The target was a DUF5697 family protein from Flavonifractor plautii.

Target sequence: MKTRAEIYGNEATDLLRIVTMYPGLCEHQLLCFYPGKEDTTKALLSHLERQGRIFQTDGGGYFLAGQTPKTDHALVRAVWVLLDF

Starting nanobody, numbered sequentially along the chain: QVQLVESGGGLVQAGGSLRLSCAASRSDVTILLIGWYRQAPGKQRELVADITEVGVADYADSVKGRFTIARDNAKNTAYLQMNSLKPEDTAVYYCNAIVQDGGIIDLWGQGTQVTVSS

The two are predicted to dock like this:
């Protein structure tokens, strides 16, 4: 059985990888990767921000810390297609 | 094409140390996120450590204080220093890097066996 700390570690790194692969996704889009886990996913986003690993722009998009906040709209659109939206 | 070049695994006695290396095969790419995952027989793959482009690292609770991840951006290389090794650290260690080379690419190394004998 995984502890809560172990669960957060794996899920946090998975979310970090998604933000890294798909720069500029907003909270709502990121929550769609984890249906039924909205509260946990919001907590993970806050955790990653407090660690200084990601940041959110005024436009609502999430980016890996150190990246220029430029949304790749083609990549974001492709993600929505894969998520069947 | 860019590839990850891994080195540094092997067999070591408990209490010993190993250093893993993972380098991008080209210097003209940007490593956005790089780290190691490990997988022991019968277990799910787990993050060991990763480090962002700006040097912000994180670690699995089981390795904190014993393992250190660092990167050398001039060489497009990451290092995992593994100290005070325990038999439960025995696993195949996989380097993973997310790199920017025009587009964004998720790369995995072939894996390196680390075996810690008691």
């Amino acid at each position: 059985m995984k502890t809560r700390a172990e669960i957060y570690g794996n899920e946090a790194t998975d979310l970090l990888r998604i933000v890294t692969m798909y720069p500029g996704l907003c909270e709502h889009q990121l929550l769609c990767f984890y249906p039924g886990k909205e509260d946990t996913t919001k907590a993970l986003l806050s955790h990653l921000e407090r660690q200084g690993r990601i940041f959110q722009t005024d436009g609502g998009g999430y980016f890996l810390a150190g990246q220029t906040p430029k949304t790749d709209h083609a990549l974001v659109r492709a993600v929505w297609v894969l998520l069947d939206f | 094409q860019v590839q990850l070049v891994e080195s540094g695994g092997g067999l070591v006695q408990a209490g010993g140390s190993l250093r893993l290396s993972c380098a991008a095969s080209r210097s003209d790419v940007t490593i956005l996120l790089i780290g190691w995952y490990r997988q022991a027989p019968g277990k799910q793959r787990e993050l060991v450590a990763d480090i962002t482009e700006v040097g912000v690292a994180d670690y699995a609770d089981s390795v904190k204080g014993r393992f250190t991840i660092a990167r050398d951006n001039a060489k497009n290389t990451a290092y995992l220093q593994m100290n005070s090794l325990k038999p439960e650290d025995t696993a195949v260690y996989y380097c993973n890097a997310i790199v920017q080379d025009g587009g964004i690419i998720d790369l995995w190394g072939q894996g390196t066996q680390v075996t810690v004998s008691s």

All structures and all gains or losses in binding described here were computed, and none was checked by experiment.

The first design carried D106H, and the modelled interface deteriorated sharply. In the starting nanobody, Asp106 of CDR3 formed a salt bridge with the target's Arg17 and lay against its Met21. With histidine there, the binder could not be placed reliably on the target. A mostly neutral ring was probably a poor substitute for a carboxylate beside arginine. The starting sequence remained the running best.

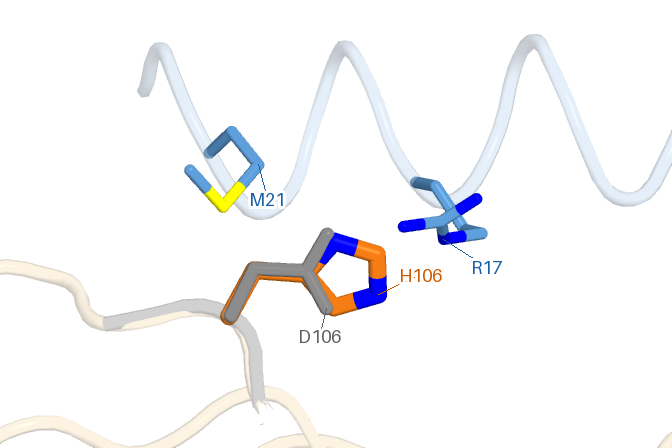
D106H laid onto the earlier pose, with the old side chain in gray, the new one in orange and target residues Arg17 and Met21 in blue. Only one of the repeated predictions is pictured each time, with dashes for its possible hydrogen bonds; a bond that most other predictions lack is treated as absent in the text.

D50S, in CDR2, was expected to reduce affinity greatly. Asp50 had held the target's Arg53 through a salt bridge and a hydrogen bond involving the backbone. The serine variant had no dependable binding geometry, plausibly because a short, uncharged side chain could not replace the ion pair.

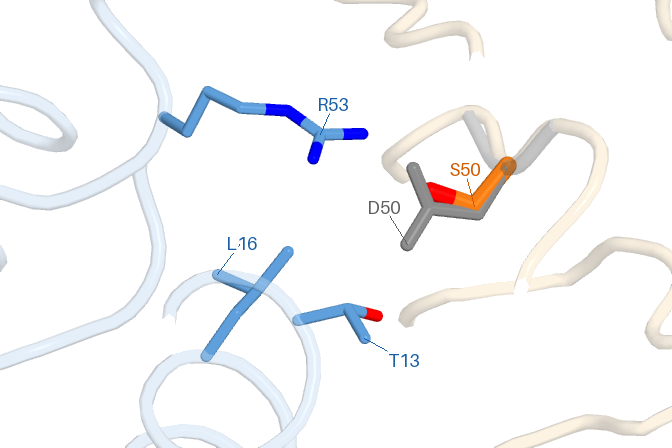
D50S superimposed on the earlier pose, near target residues Thr13, Leu16 and Arg53.

With N96S, the modelled interface became much poorer. Asn96 of CDR3 had only grazed the target's Arg17, yet shortening it left the arrangement of the complex uncertain. So faint a contact did not explain so large a loss.

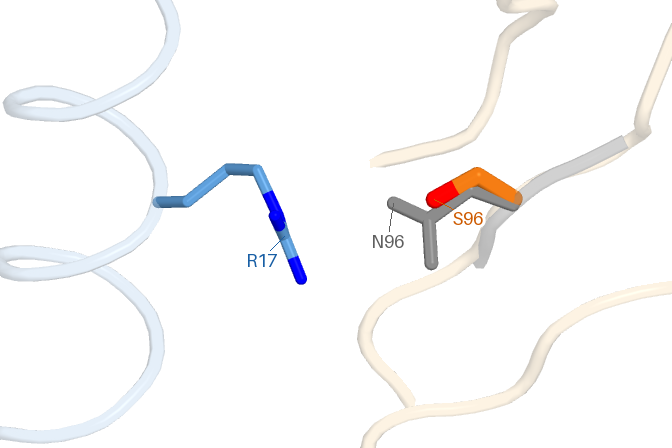
N96S on the earlier pose, beside the target's Arg17.

The mutation V56N brought a large predicted drop in affinity. Val56 of CDR2 had rested against the target's Gly52 and Arg53, with a backbone hydrogen bond to the latter. No trustworthy complex emerged for asparagine, whose polar amide may have been costly to strip of water at this spot.

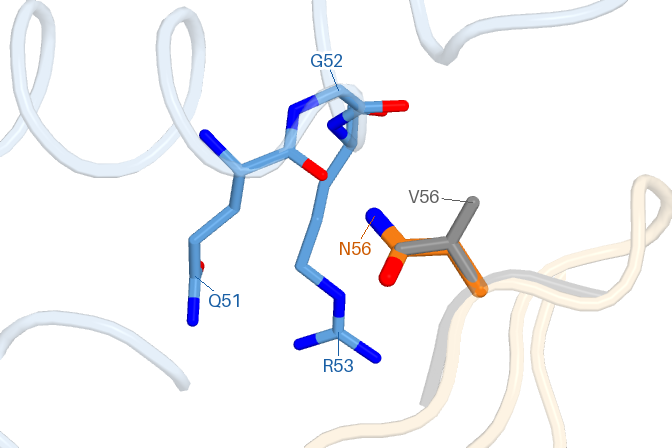
V56N overlaid on the earlier pose, with target residues Gln51, Gly52 and Arg53.

L32T/D106E was expected to reduce affinity. Leu32 of CDR1 had touched the target's Thr20 and Gln67, while the binder's Asp106 paired with target Arg17. The new contacts were uncertain. Threonine offered less nonpolar surface, and glutamate carried the same charge farther out, so either mutation could have been responsible.

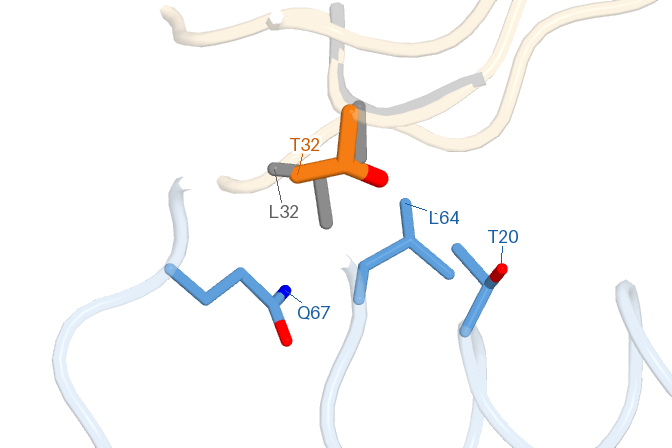
L32T with target residues Thr20, Leu64 and Gln67.

Under V54K/I98V, the modelled interface deteriorated severely. The binder's Val54 had met the target's Ala65, and Ile98 in CDR3 had lain across target residues Arg17, Thr20 and Met21. The variant found no well-defined position. A long cation at position 54, a smaller hydrophobic group at 98, or both may have caused the loss.

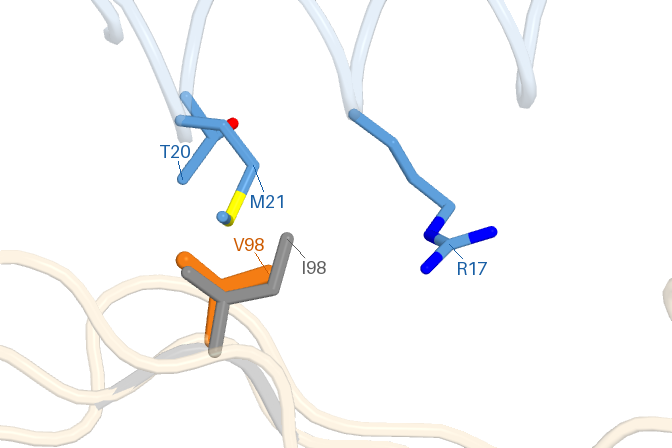
I98V placed on the earlier pose, facing target residues Arg17, Thr20 and Met21.

D50W lowered the expected affinity steeply. It removed the carboxylate that had paired with the target's Arg53, and no reliable complex was obtained. The bulky indole may have crowded the site, but since little serine had also fared badly, loss of the charge pair was the simpler shared explanation.

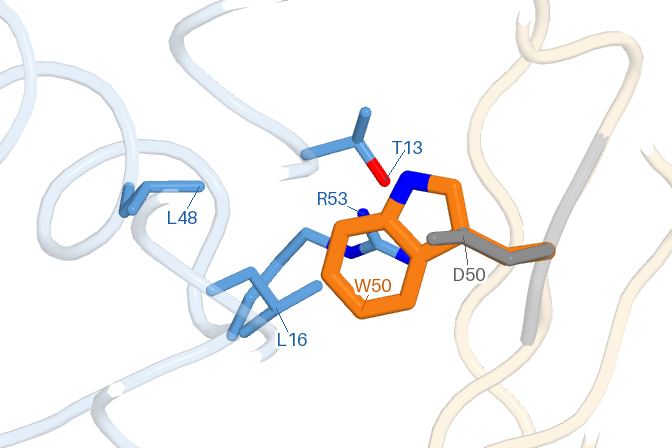
D50W on the earlier pose, among target residues Thr13, Leu16, Leu48 and Arg53.

The next design introduced I98F, and the modelled interface improved. Phenylalanine met the same target residues as isoleucine had: Arg17, Thr20 and Met21. Its broad ring probably fitted them better, as aromatic faces associate well with both methionine and arginine. Elsewhere, the binder's framework Tyr37 gained a hydrogen bond to target Arg17, while its Asp106 lost touch with target Met21. This design became the running best, and Phe98 was carried forward.

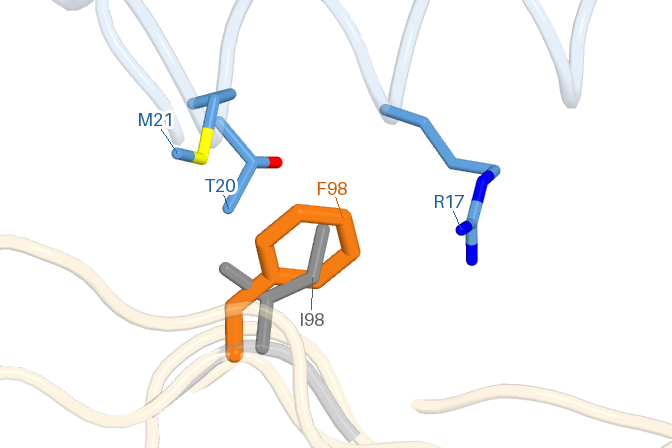
I98F with target residues Arg17, Thr20 and Met21.

On that background, L33I was expected to reduce affinity markedly. Leu33 of CDR1 had leaned on the target's Leu16, whereas the isoleucine variant could not be positioned with confidence. The isomers are alike in size and hydrophobicity, which suggested that branching next to the backbone gave an unsuitable shape.

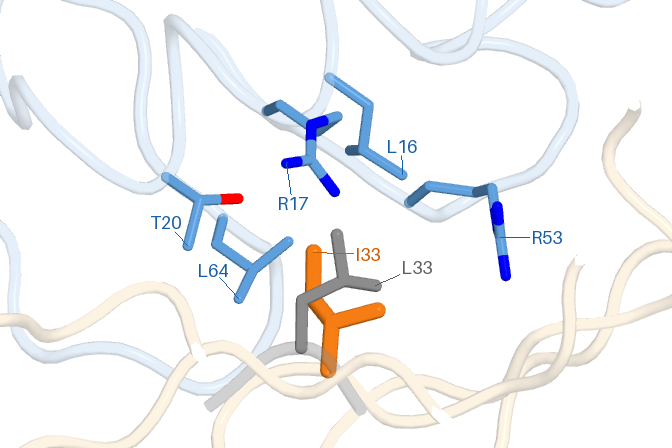
L33I among target residues Leu16, Arg17, Thr20, Arg53 and Leu64.

V56A left the predicted affinity essentially unchanged. Alanine gave up the contact with the target's Gly52 but still touched its Arg53 and kept the backbone hydrogen bond. Taken with V56N, this suggested that the position needed a compact nonpolar residue, with valine's extra methyl groups adding little. The running best retained Val56.

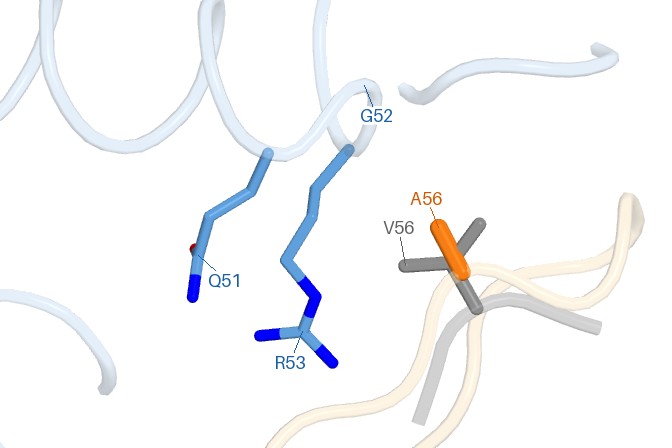
V56A beside target residues Gln51, Gly52 and Arg53.

V54A was expected to enhance affinity. Like valine, alanine sat against the target's Ala65, but the two main chains now also shared a hydrogen bond. Further contacts appeared between binder Leu32 and target Gln67, binder Leu33 and target Leu64, and binder Glu53 and target Gly66. The smaller side chain apparently let CDR2 settle closer to the target loop. Ala54 joined Phe98 in the running best.

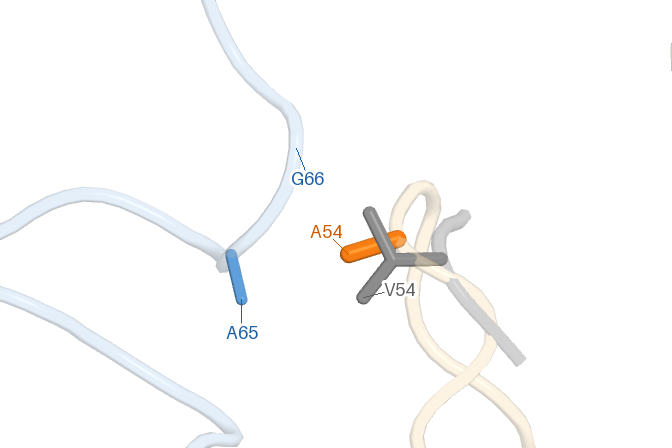
V54A next to target residues Ala65 and Gly66.

After I34V, the modelled interface was far poorer. Ile34 of CDR1 had made no persistent contact with the target, so the contacts offered no explanation for the variant's uncertain placement. The lost methyl group might have helped support the nanobody's own loops.

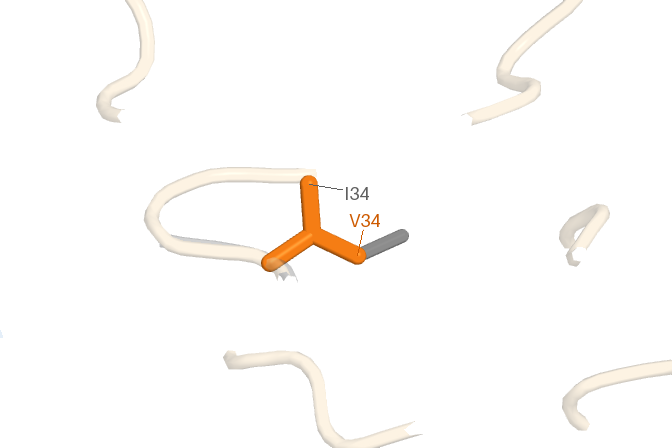
I34V laid onto the earlier pose, with no target residue near enough to be drawn.

The pair L33V/D58Y caused a large fall in expected affinity. The binder's Leu33 had by now been nestled among target residues Leu16, Thr20 and Leu64, while Asp58 of CDR2 hydrogen-bonded to the target's Gln51 and touched its Arg53. No clear binding mode remained. Valine may have been too short, or tyrosine unsuited to a small polar site, but the effects could not be separated.

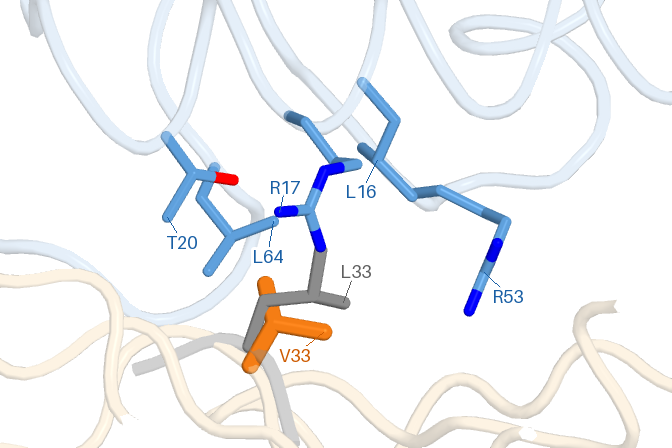
L33V on the earlier pose, with target residues Leu16, Arg17, Thr20, Arg53 and Leu64.

T52D made the modelled interface deteriorate greatly. Thr52 of CDR2 had fitted against the target's Arg53 and Leu64, and the aspartate variant lacked a credible bound structure. Although an acid near arginine can be attractive, this one probably put charge against the target's leucine and close to the binder's own Asp50.

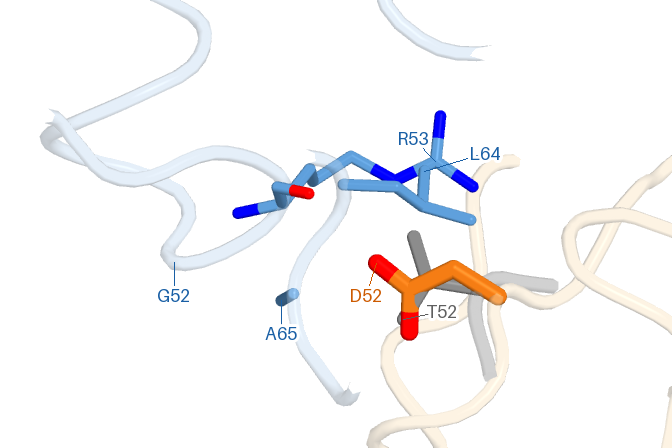
T52D superimposed on the earlier pose, near target residues Gly52, Arg53, Leu64 and Ala65.

With D28N/E53I, the modelled interface improved. The binder's Glu53 had touched only Gly66 of the target, whereas isoleucine also reached Leu64 and Gln67, although binder Leu32 lost its own contact with that glutamine. Position 28 in CDR1 had no lasting contact before or after. Broader nonpolar packing by Ile53 was therefore the likelier cause, but neither mutation was tried alone. Both entered the running best.

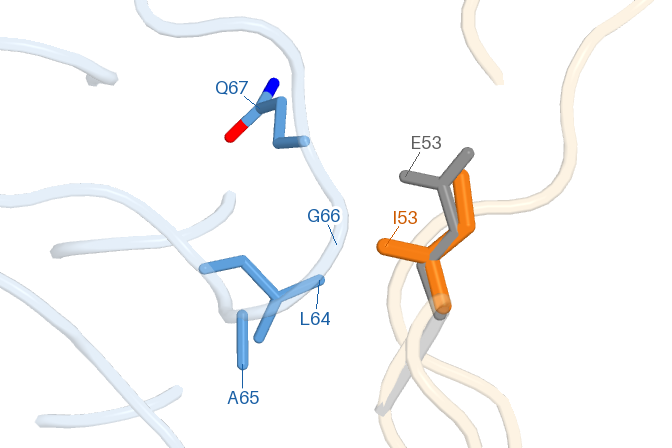
E53I with target residues Leu64, Ala65, Gly66 and Gln67.

D50E/I104T was expected to reduce affinity substantially. Glu50 kept the salt bridge to the target's Arg53, but the backbone hydrogen bonds linking that arginine to binder positions 50 and 56 disappeared. The binder's Asp58 traded its hydrogen bond to target Gln51 for a salt bridge with the same arginine, and its Leu33 gained contact with target Arg17. In CDR3, Thr104 still touched the target's Met21 but no longer its Pro23. The longer acid may have distorted a precise polar network, though the reduced packing at 104 could also have mattered.

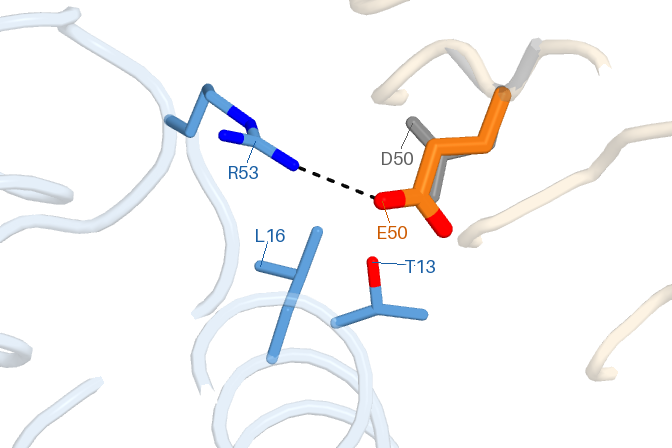
D50E beside target residues Thr13, Leu16 and Arg53.

L32T/N96Q led the modelled interface to deteriorate. The binder's Leu32 had rested on target Thr20, while threonine merely brushed the target's Thr20, Leu64 and Gln67. The binder's Asn96 by this stage hydrogen-bonded to target Arg17, and glutamine preserved that bond. Looser packing at position 32 would fit both designs containing L32T, although each included a second mutation.

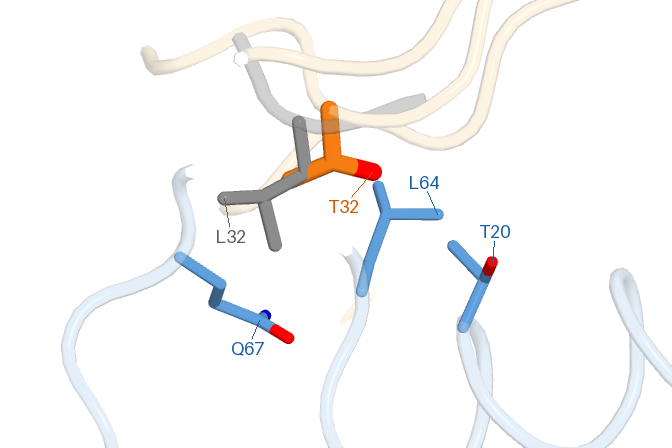
L32T near target residues Thr20, Leu64 and Gln67.

For A54R, the predicted loss of affinity was large. The binder's Ala54 had lain against the target's Ala65, bonded main chain to main chain, and with arginine no convincing complex was found. A long, charged side chain probably obstructed this close approach, consistent with the gain from V54A and the poor showing of the design containing V54K.

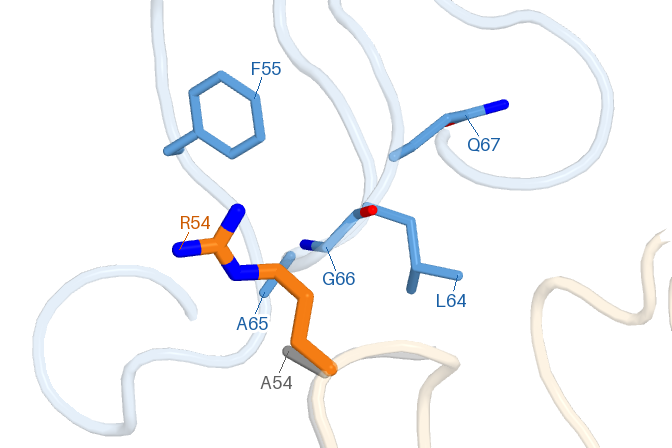
A54R on the earlier pose, with target residues Phe55, Leu64, Ala65, Gly66 and Gln67.

D50P/D106E was expected to reduce affinity sharply. The binder's Asp50 and Asp106 had formed salt bridges with the target's Arg53 and Arg17, respectively, and the variant's placement was unresolved. Proline removed a charge and may have strained the backbone, while glutamate lengthened the other acid. Their shares in the loss remained unknown.

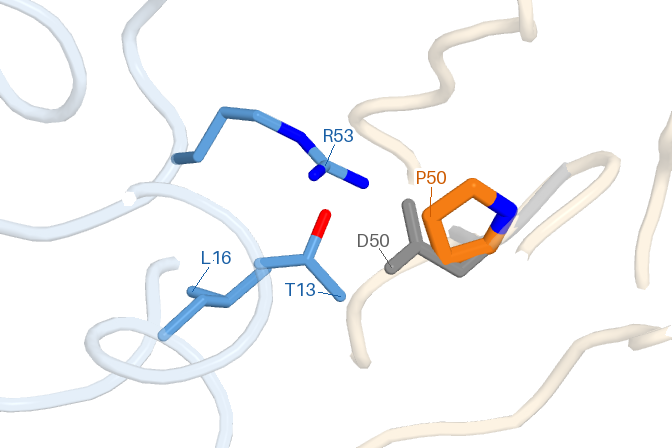
D50P overlaid on the earlier pose, near target residues Thr13, Leu16 and Arg53.

The best design overall was D28N/E53I/V54A/I98F. Its interface was modelled with confidence and was greatly improved over that of the starting nanobody.

Final sequence: QVQLVESGGGLVQAGGSLRLSCAASRSNVTILLIGWYRQAPGKQRELVADITIAGVADYADSVKGRFTIARDNAKNTAYLQMNSLKPEDTAVYYCNAFVQDGGIIDLWGQGTQVTVSS

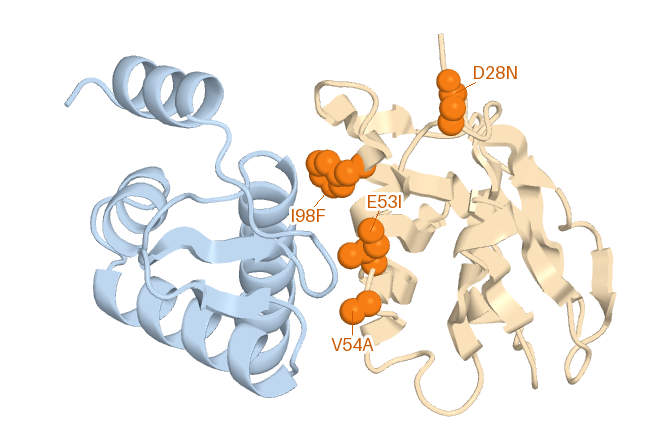
The whole final complex, with the target in pale blue, the binder in pale orange and the side chains changed by D28N/E53I/V54A/I98F as orange spheres.

Taken together, the predictions favored a binder organized around the target's Arg53 and Arg17. Arg53 was held by the binder's Asp50, supported by Thr52, Asp58 and a small nonpolar residue at 56, either valine or alanine. Arg17 was met by a salt bridge from the binder's Asp106 and hydrogen bonds from its Tyr37 and Asn96. Every design that replaced Asp50 or Asp106 lost ground, even with glutamate, although glutamate appeared only alongside other mutations.

Around these polar anchors, the predictions favored nonpolar side chains matched to the local shape. An aromatic ring at binder position 98 suited the target's Arg17, Thr20 and Met21, with binder Ile104 covering target Met21 and Pro23. Leucine at binder position 33, and probably at 32, suited the helical surface around target Leu16 and Thr20. The target's stretch from Leu64 to Gln67 was best met by alanine at binder position 54 and, less certainly, isoleucine at 53. The binder changes to avoid were long cations at 54, aspartate at 52, asparagine at 56, branching near the backbone at 33, and shortening of Ile34 or Asn96, which mattered more than their contacts suggested.